# Tuning a minibinder against an Xcc1710-like protein

The target was an Xcc1710-like domain-containing protein from Pseudomonadota.

Target sequence: MALQRTIDPRQKTFTAYGEGYVSVNSERFTQPVVVTPEQIFTDWPATDFASLTPAHFEYFLGLAPEVVLFGTGAKHTFPHPQLYRSLIEAGIAIEFMNTHAACRTYNILVAEDRKVVTAVLL

Starting minibinder: SILERLRLYYSARSSYFEYIYEEAKKEFGEELTEETILEFFEDYFGEFSPEVKEVLRELFLEFYRARQ

The predicted pose of the binder on its target:
């Protein structure tokens, strides 16, 4: 039986991650996901690095983050700045790293009460 | 304050500049100069607003000079 996502008032943290998945508050995801301290979003349309568009990055504008951590999957890659120009123009920092590093960095920043959004490709 | 935020984040976290710098080294090798590195900057940031581009340009030059 697949678990339904429930309302969880606890701060969201990455509790596990491995090949092809991440877990947030013990709920496993095998799809790209966006995580904030308050919420988990599964409606982000990104699928893989090669198909990224500006709209995928514009998604984060509505979350008003101080910083976006972007996990690019198993390998660290850098998208062309034109893809995330809207974030830079809004003064929003964005950092690219492999997905496991993004999970670890998020957990550190959220423990410091930073307003962080983390998006991961798998 | 957007400009102040840019200075804070990108001066402390320069992974974009490292990526662009490594691509420039691949293209020019030991022929890198301030002129050729700014040419690479324009390839990446040329469509940005003038105010944001000027801040990023300044930070990128500081990054480049620190590695000389």
């Amino acid at each position: 039986m697949a678990l339904q996502r429930t309302i969880d008032p606890r701060q969201k943290t990455f509790t596990a991650y491995g090949e092809g998945y991440v877990s947030v508050n013990s709920e496993r995801f095998t799809q790209p996901v966006v995580v904030t301290p308050e919420q988990i979003f599964t409606d982000w349309p990104a699928t893989d690095f090669a198909s990224l568009t500006p709209a995928h990055f514009e998604y984060f504008l509505g979350l008003a983050p101080e910083v976006v951590l972007f996990g690019t999957g198993a390998k660290h890659t850098f998208p062309h700045p034109q893809l995330y120009r809207s974030l830079i123009e809004a003064g929003i920092a964005i950092e690219f790293m492999n997905t496991h590093a993004a999970c670890r960095t998020y957990n550190i920043l959220v423990a410091e009460d930073r307003k962080v959004v983390t998006a991961v490709l798998l | 304050s957007i400009l102040e935020r840019l200075r804070l984040y990108y001066s402390a976290r320069s992974s974009y500049f490292e990526y662009i710098y490594e691509e420039a080294k691949k293209e020019f090798g030991e022929e890198l100069t301030e002129e050729t590195i700014l040419e690479f900057f324009e390839d990446y940031f040329g469509e940005f607003s003038p105010e944001v581009k000027e801040v990023l340009r300044e930070l990128f030059l500081e990054f480049y000079r620190a590695r000389q």

All structures and binding changes described here were predicted by computer, not measured in the lab.

## 1. Tyr9 and Asp43

Isoleucine in place of Tyr9, together with tyrosine in place of Asp43, had no predicted effect on binding. In the binder's first helix, Tyr9 had rested against target Glu66 and Ala93, and the shorter isoleucine kept only Ala93. In the third helix, Tyr43 settled against target His80, which the aspartate had only grazed. The loss and gain may have cancelled, or neither mattered much. The starting sequence remained the best design so far.

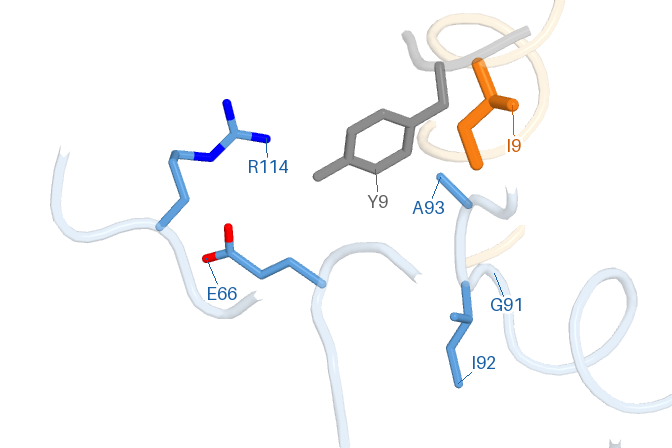
Isoleucine in place of Tyr9 near target Glu66 and Ala93, with the old side chain gray, the new one orange and target residues blue. These views use one predicted model apiece and draw its polar contacts as dashes; some don't hold up in repeat predictions, and the text doesn't count them.

## 2. Tyr9 and Arg13

Asparagine in place of Tyr9, with leucine in place of Arg13, was predicted to be neutral for binding. Asn9 also kept target Ala93 and gave up Glu66. Loop position 13 traded a faint touch on target Glu95 for one on Ile88. Binder Ile2 and Leu6 lost their packing as well, and the contacts did not explain why this cost so little. Neither mutation was kept.

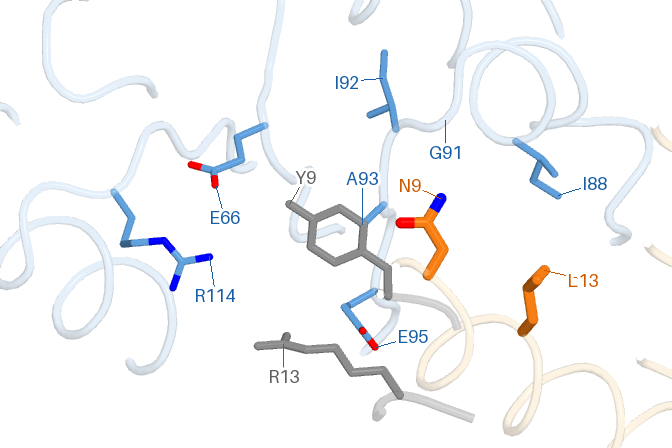
Asparagine in place of Tyr9 and leucine in place of Arg13, with target Glu66, Ile88, Ala93 and Glu95.

## 3. Glu47

With aspartate in place of Glu47, the modelled binder plausibly held the target just as well. The glutamate, in the loop after the third helix, had only brushed target Gln82 and Arg85. The shorter acid hydrogen-bonded to Gln82, and its backbone to Arg85, while binder Tyr9 lost target Glu66. Such bonds can add little because they replace bonds to water. Glu47 stayed.

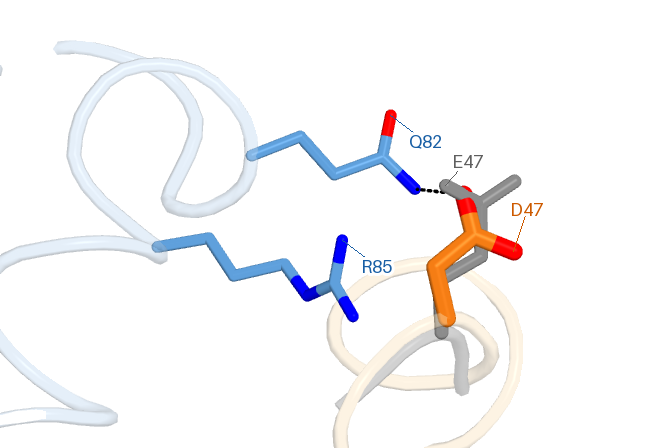
Aspartate in place of Glu47, beside target Gln82 and Arg85.

## 4. Phe48

For methionine in place of Phe48, the takeaway was that predicted binding deteriorated sharply. From the same loop, the phenylalanine had lain against Pro81, Arg85, Ile88 and Glu89 along a target helix. The mutant could not be placed reliably on the target. Methionine is hydrophobic but slender and flexible, so the broad, rigid ring was probably what this surface needed. Phe48 was retained.

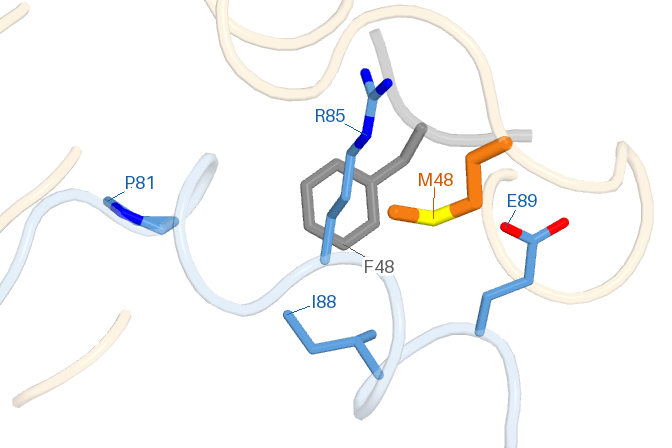
Methionine in place of Phe48, with target Pro81, Arg85, Ile88 and Glu89.

## 5. Phe48

With aspartate in place of Phe48, computed binding was far weaker than for the best design so far. Again no trustworthy bound arrangement emerged. Aspartate might in principle pair with target Arg85, but it would offer little cover for Pro81 and Ile88 and would put a negative charge near Glu89. Both substitutions pointed to the ring as an anchor, and it stayed.

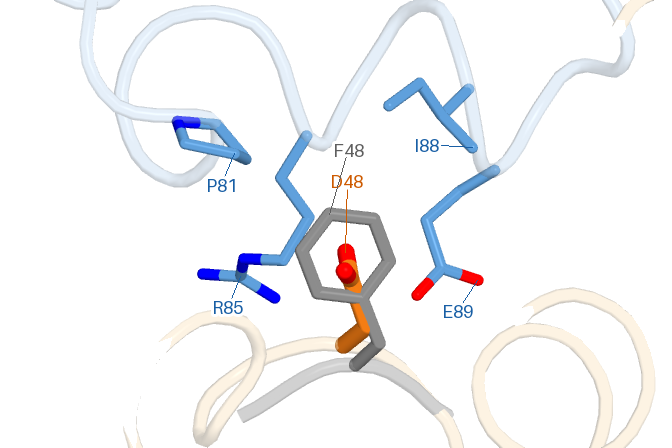
Aspartate in place of Phe48, laid onto the earlier design's pose beside target Pro81, Arg85, Ile88 and Glu89.

## 6. Arg13

Lysine in place of Arg13 left predicted binding essentially unchanged. The arginine had scarcely reached target Glu95, whereas lysine lay against it and formed a salt bridge. Charge pairs at the edge of an interface are screened by water and restrain flexible side chains, which may explain the lack of benefit. The mutation was not carried forward.

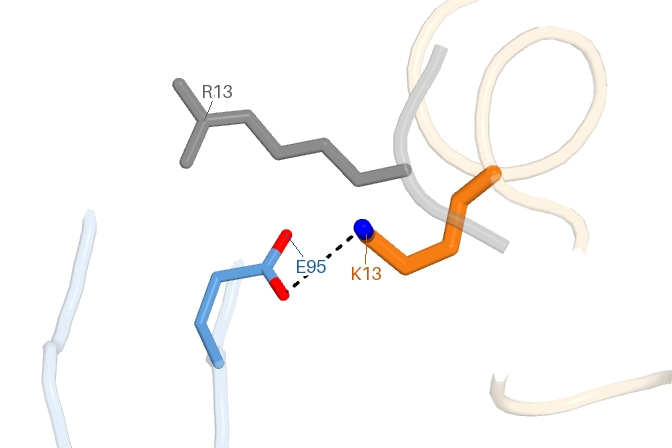
Lysine in place of Arg13, next to target Glu95.

## 7. Tyr16

Isoleucine in place of Tyr16 was favorable for predicted binding. From the binder's second helix, the tyrosine had contacted target Phe78, Tyr84, Ile94 and Phe96 and hydrogen-bonded to the Ile94 backbone. Isoleucine kept only Tyr84 and Phe96, and binder Tyr9 lost target Glu66. The contacts alone did not explain the gain, though a compact, nonpolar side chain may have fitted this hydrophobic patch more comfortably. This mutant became the best design so far.

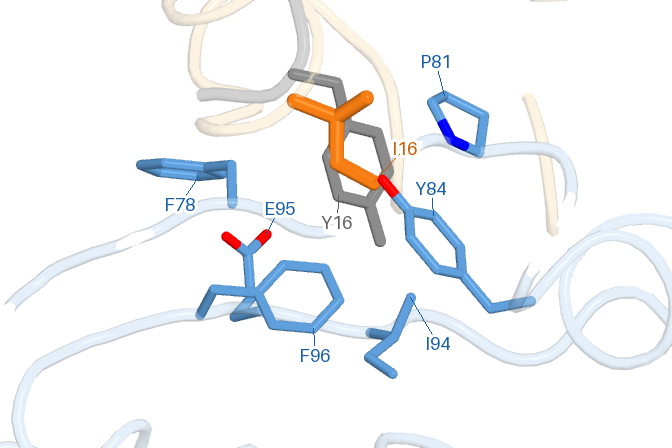
Isoleucine in place of Tyr16, among target Phe78, Tyr84, Ile94 and Phe96.

## 8. Tyr9

With phenylalanine in place of Tyr9, the binder was expected to grip the target about as well as before. In the Ile16 design, the tyrosine had rested only on target Ala93. Phenylalanine, which lacks the hydroxyl, extended along the target strand to Ile94 and Glu95. Wider contact brought no clear advantage, and Tyr9 stayed.

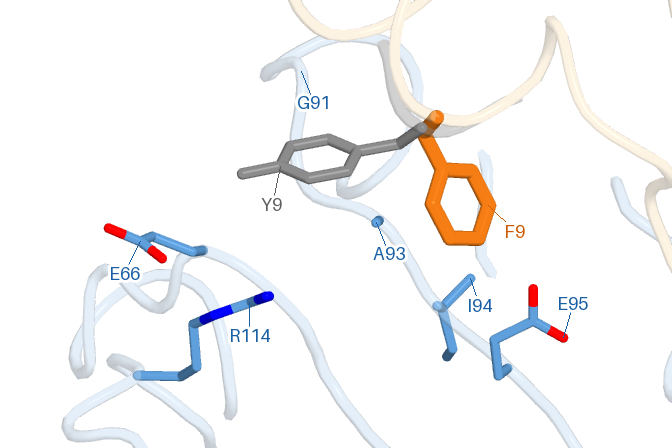
Phenylalanine in place of Tyr9, beside target Ala93, Ile94 and Glu95.

## 9. Leu6 and Glu47

With alanine in place of Leu6 and asparagine in place of Glu47, predicted binding fell steeply. Leu6, in the first helix, had packed against target Ile88, but alanine made no lasting contact. Asn47 preserved the backbone hydrogen bond to target Arg85 and added contact with Gln82.

The binder shifted, and its Ile2, Arg5 and Tyr9 lost their holds on target Ala90, Gly91 and Ala93, respectively. These first-helix losses made the missing leucine the likelier cause, although neither mutation was tested alone. Both were discarded.

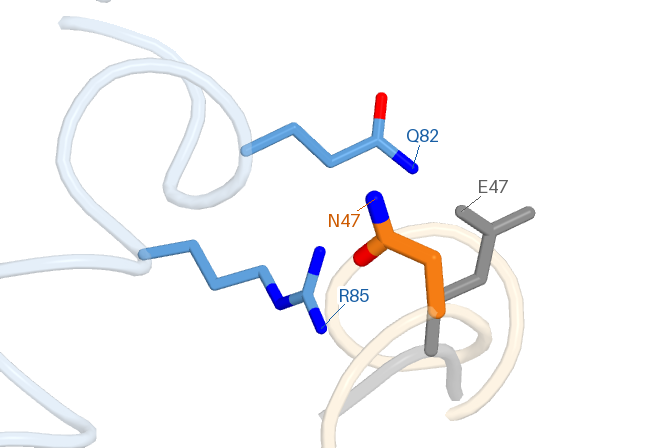
Asparagine in place of Glu47, beside target Gln82 and Arg85.

## 10. Ile2 and Tyr44

With valine in place of Ile2 and arginine in place of Tyr44, modelled binding was far stronger than for the best design so far. Near the start of the first helix, valine kept isoleucine's contact with target Ala90 and added Gly91. In the third helix, arginine retained target Pro81 but lost tyrosine's contact with His80 and its backbone hydrogen bond to Gln82.

Elsewhere, the backbone of binder Ser15 gained a hydrogen bond to target Glu95, and its side chain gained one to the Phe96 backbone. The binder may have seated more snugly overall, but neither mutation could be credited separately. Both joined Ile16 in the new best design so far.

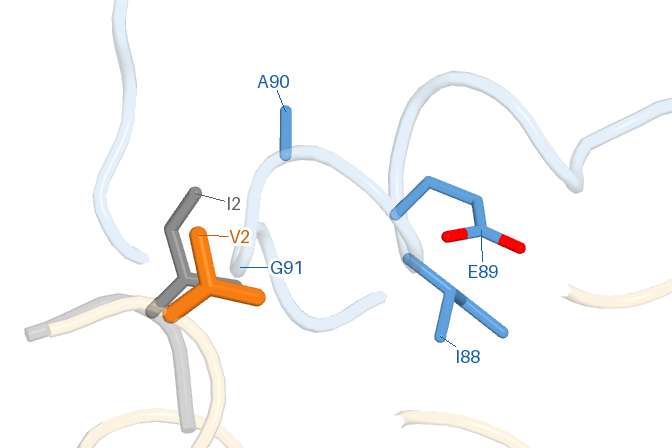
Valine in place of Ile2, near target Ala90 and Gly91.

## 11. Tyr9

In this new background, phenylalanine in place of Tyr9 made no real difference to predicted binding. The tyrosine now lay against target Val67, Ala93 and Glu95 and hydrogen-bonded to Glu95. Phenylalanine preserved the packing without the bond, suggesting that the hydroxyl contributed little. Tyr9 was left in place.

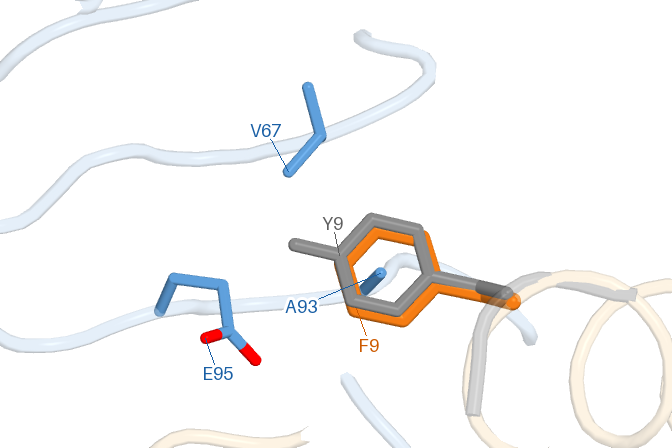
Phenylalanine in place of Tyr9, with target Val67, Ala93 and Glu95.

## 12. Arg5

Histidine in place of Arg5 was unfavorable for computed binding. Reaching out from the first helix, the arginine had hydrogen-bonded to the backbone of target Ala90 and Gly91, where a target helix ends. Histidine merely rested against Gly91. Exposed carbonyls at a helix end suit a long, positively charged donor, and new bonds from binder Tyr9 to target Glu66 and Arg114 apparently did not compensate. Arg5 was kept.

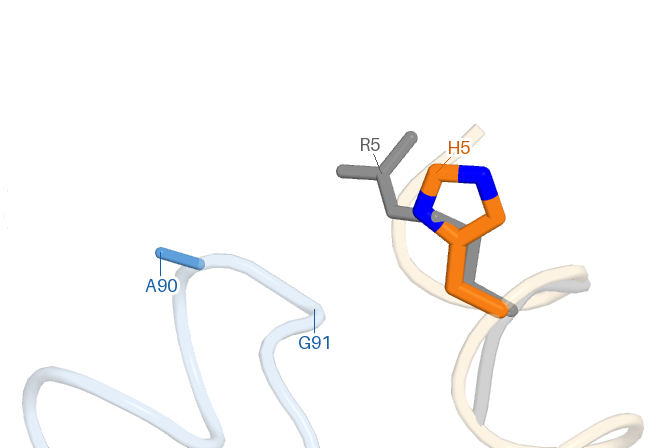
Histidine in place of Arg5, beside target Ala90 and Gly91.

## 13. Leu6 and Tyr9

With isoleucine in place of Leu6 and asparagine in place of Tyr9, the prediction was for much the same binding. Leucine's packing against target Ile88 and Gly91 faded to light touches. Asn9 kept target Ala93, gave up Val67 and Glu95, and hydrogen-bonded to the Gly91 backbone.

Binder Val2 and Arg5 lost target Gly91, while binder Tyr10 moved from target Ala93 to Ile88. Binder Ile16 and Arg44 picked up target Phe78 and His80, respectively. The gains may have balanced the losses, and neither mutation was adopted.

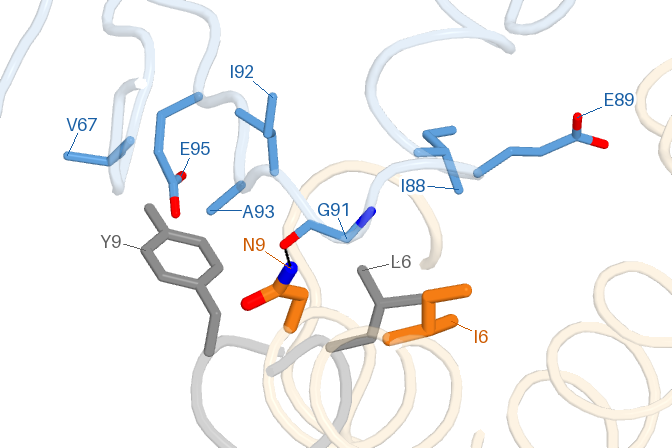
Isoleucine in place of Leu6 and asparagine in place of Tyr9, with target Ile88, Gly91, Ala93 and Glu95.

## 14. Tyr10 and Phe45

Phenylalanine in place of Tyr10, combined with proline in place of Phe45, brought a large drop in predicted binding. In the first helix, Phe10 kept target Ala93 and added Ile88 and Ile92, but lacked the hydroxyl that had bonded to the Ile94 backbone. Pro45 lost phenylalanine's packing against target Pro81 and, having no backbone amide hydrogen, may also have distorted the third helix.

The binder's second helix gained contacts around target Phe78, His80 and Pro81, but its hold on Phe96 slipped, as did first-helix contacts from Val2 and Tyr9. Either mutation could have been responsible, and both were dropped.

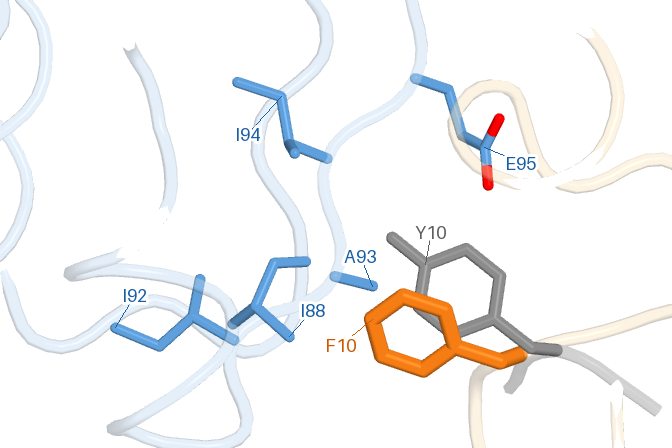
Phenylalanine in place of Tyr10, with target Ile88, Ile92, Ala93 and Ile94.

## 15. Ser14

With glutamine in place of Ser14, expected binding was weaker than for the best design so far. The serine, in the loop before the second helix, had only skimmed target Glu95, and glutamine made no stable contact. Its neighbors lost more: binder Ser15 gave up its backbone bond to target Glu95 and its bond to the Phe96 backbone, and binder Ile16 left Phe96. Serine probably helped shape the turn that positioned them, and it was retained.

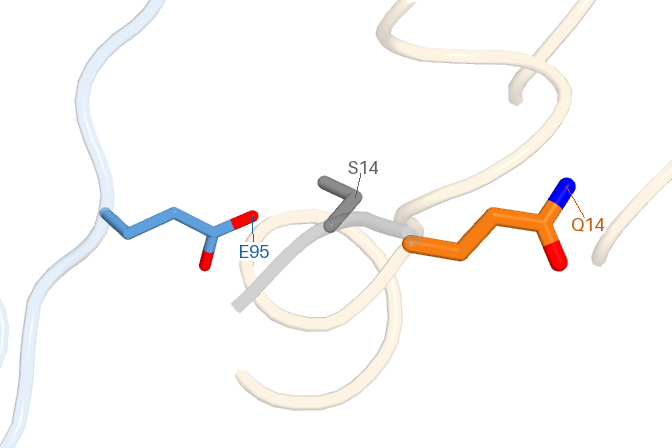
Glutamine in place of Ser14, near target Glu95.

## 16. Val2

Histidine in place of Val2 weakened predicted binding. Valine had nestled against target Ala90 and Gly91, whereas histidine reached only Ala90. These small target residues offer a shallow surface, which probably suited compact valine better than a larger, polar ring. Val2 stayed.

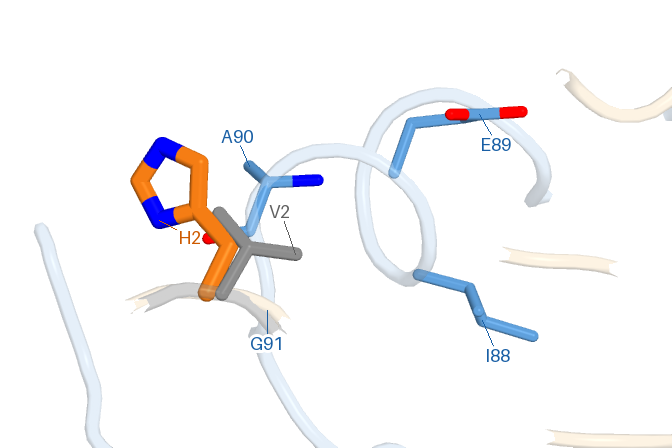
Histidine in place of Val2, near target Ala90 and Gly91.

## 17. Leu6 and Ser14

Phenylalanine in place of Leu6, with methionine in place of Ser14, was predicted to be strongly unfavorable for binding. Phe6 kept target Ile88 but lost Gly91, and Met14 gave up serine's light touch on target Glu95. Binder Val2 lost target Gly91, Arg5 its bond to Ala90, and Tyr10 its packing on Ala93. The bulky ring may have pushed the first helix away, although replacing Ser14 had already proved costly by itself. Neither mutation was kept.

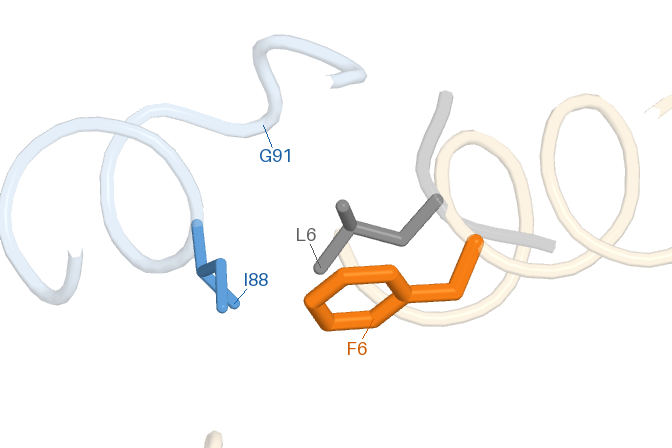
Phenylalanine in place of Leu6, beside target Ile88 and Gly91.

## The final design and what the target wants

The best design overall was mutant 10, carrying valine in place of Ile2, isoleucine in place of Tyr16 and arginine in place of Tyr44. It was predicted to bind far better than the start, with a confidently modelled interface.

Final sequence: SVLERLRLYYSARSSIFEYIYEEAKKEFGEELTEETILEFFEDRFGEFSPEVKEVLRELFLEFYRARQ

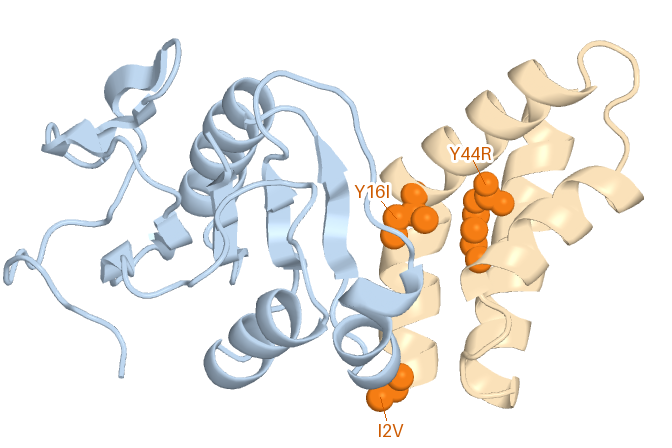
The final complex, with the target pale blue, the binder pale orange and the side chains that differ from the start as orange spheres.

Along the target helix from Pro81 to Glu89, the predictions favored an aromatic anchor at binder position 48, where methionine and aspartate both fared very badly. Binder Arg44 and Phe45 covered target Pro81, while binder Ser49 and Val52 met target Glu89.

Around target Ile88 to Gly91, they favored a compact nonpolar residue at binder position 2, arginine at 5 to bond with the backbone, and a medium-sized aliphatic residue at 6. Against target Tyr84 and Phe96, they preferred isoleucine to tyrosine at binder position 16. Nearby, binder Tyr10 and Ser15 hydrogen-bonded to the target strand, with Ser14 apparently supporting the turn.

Binder positions 9 and 13 were tolerant, and added polar contacts at 13 or 47 brought no predicted gain. The predictions argued against histidine at 2 or 5 and long side chains at 14. With less certainty, since these came only in paired mutations, they also disfavored alanine or phenylalanine at 6, and proline at 45 combined with loss of the Tyr10 hydroxyl.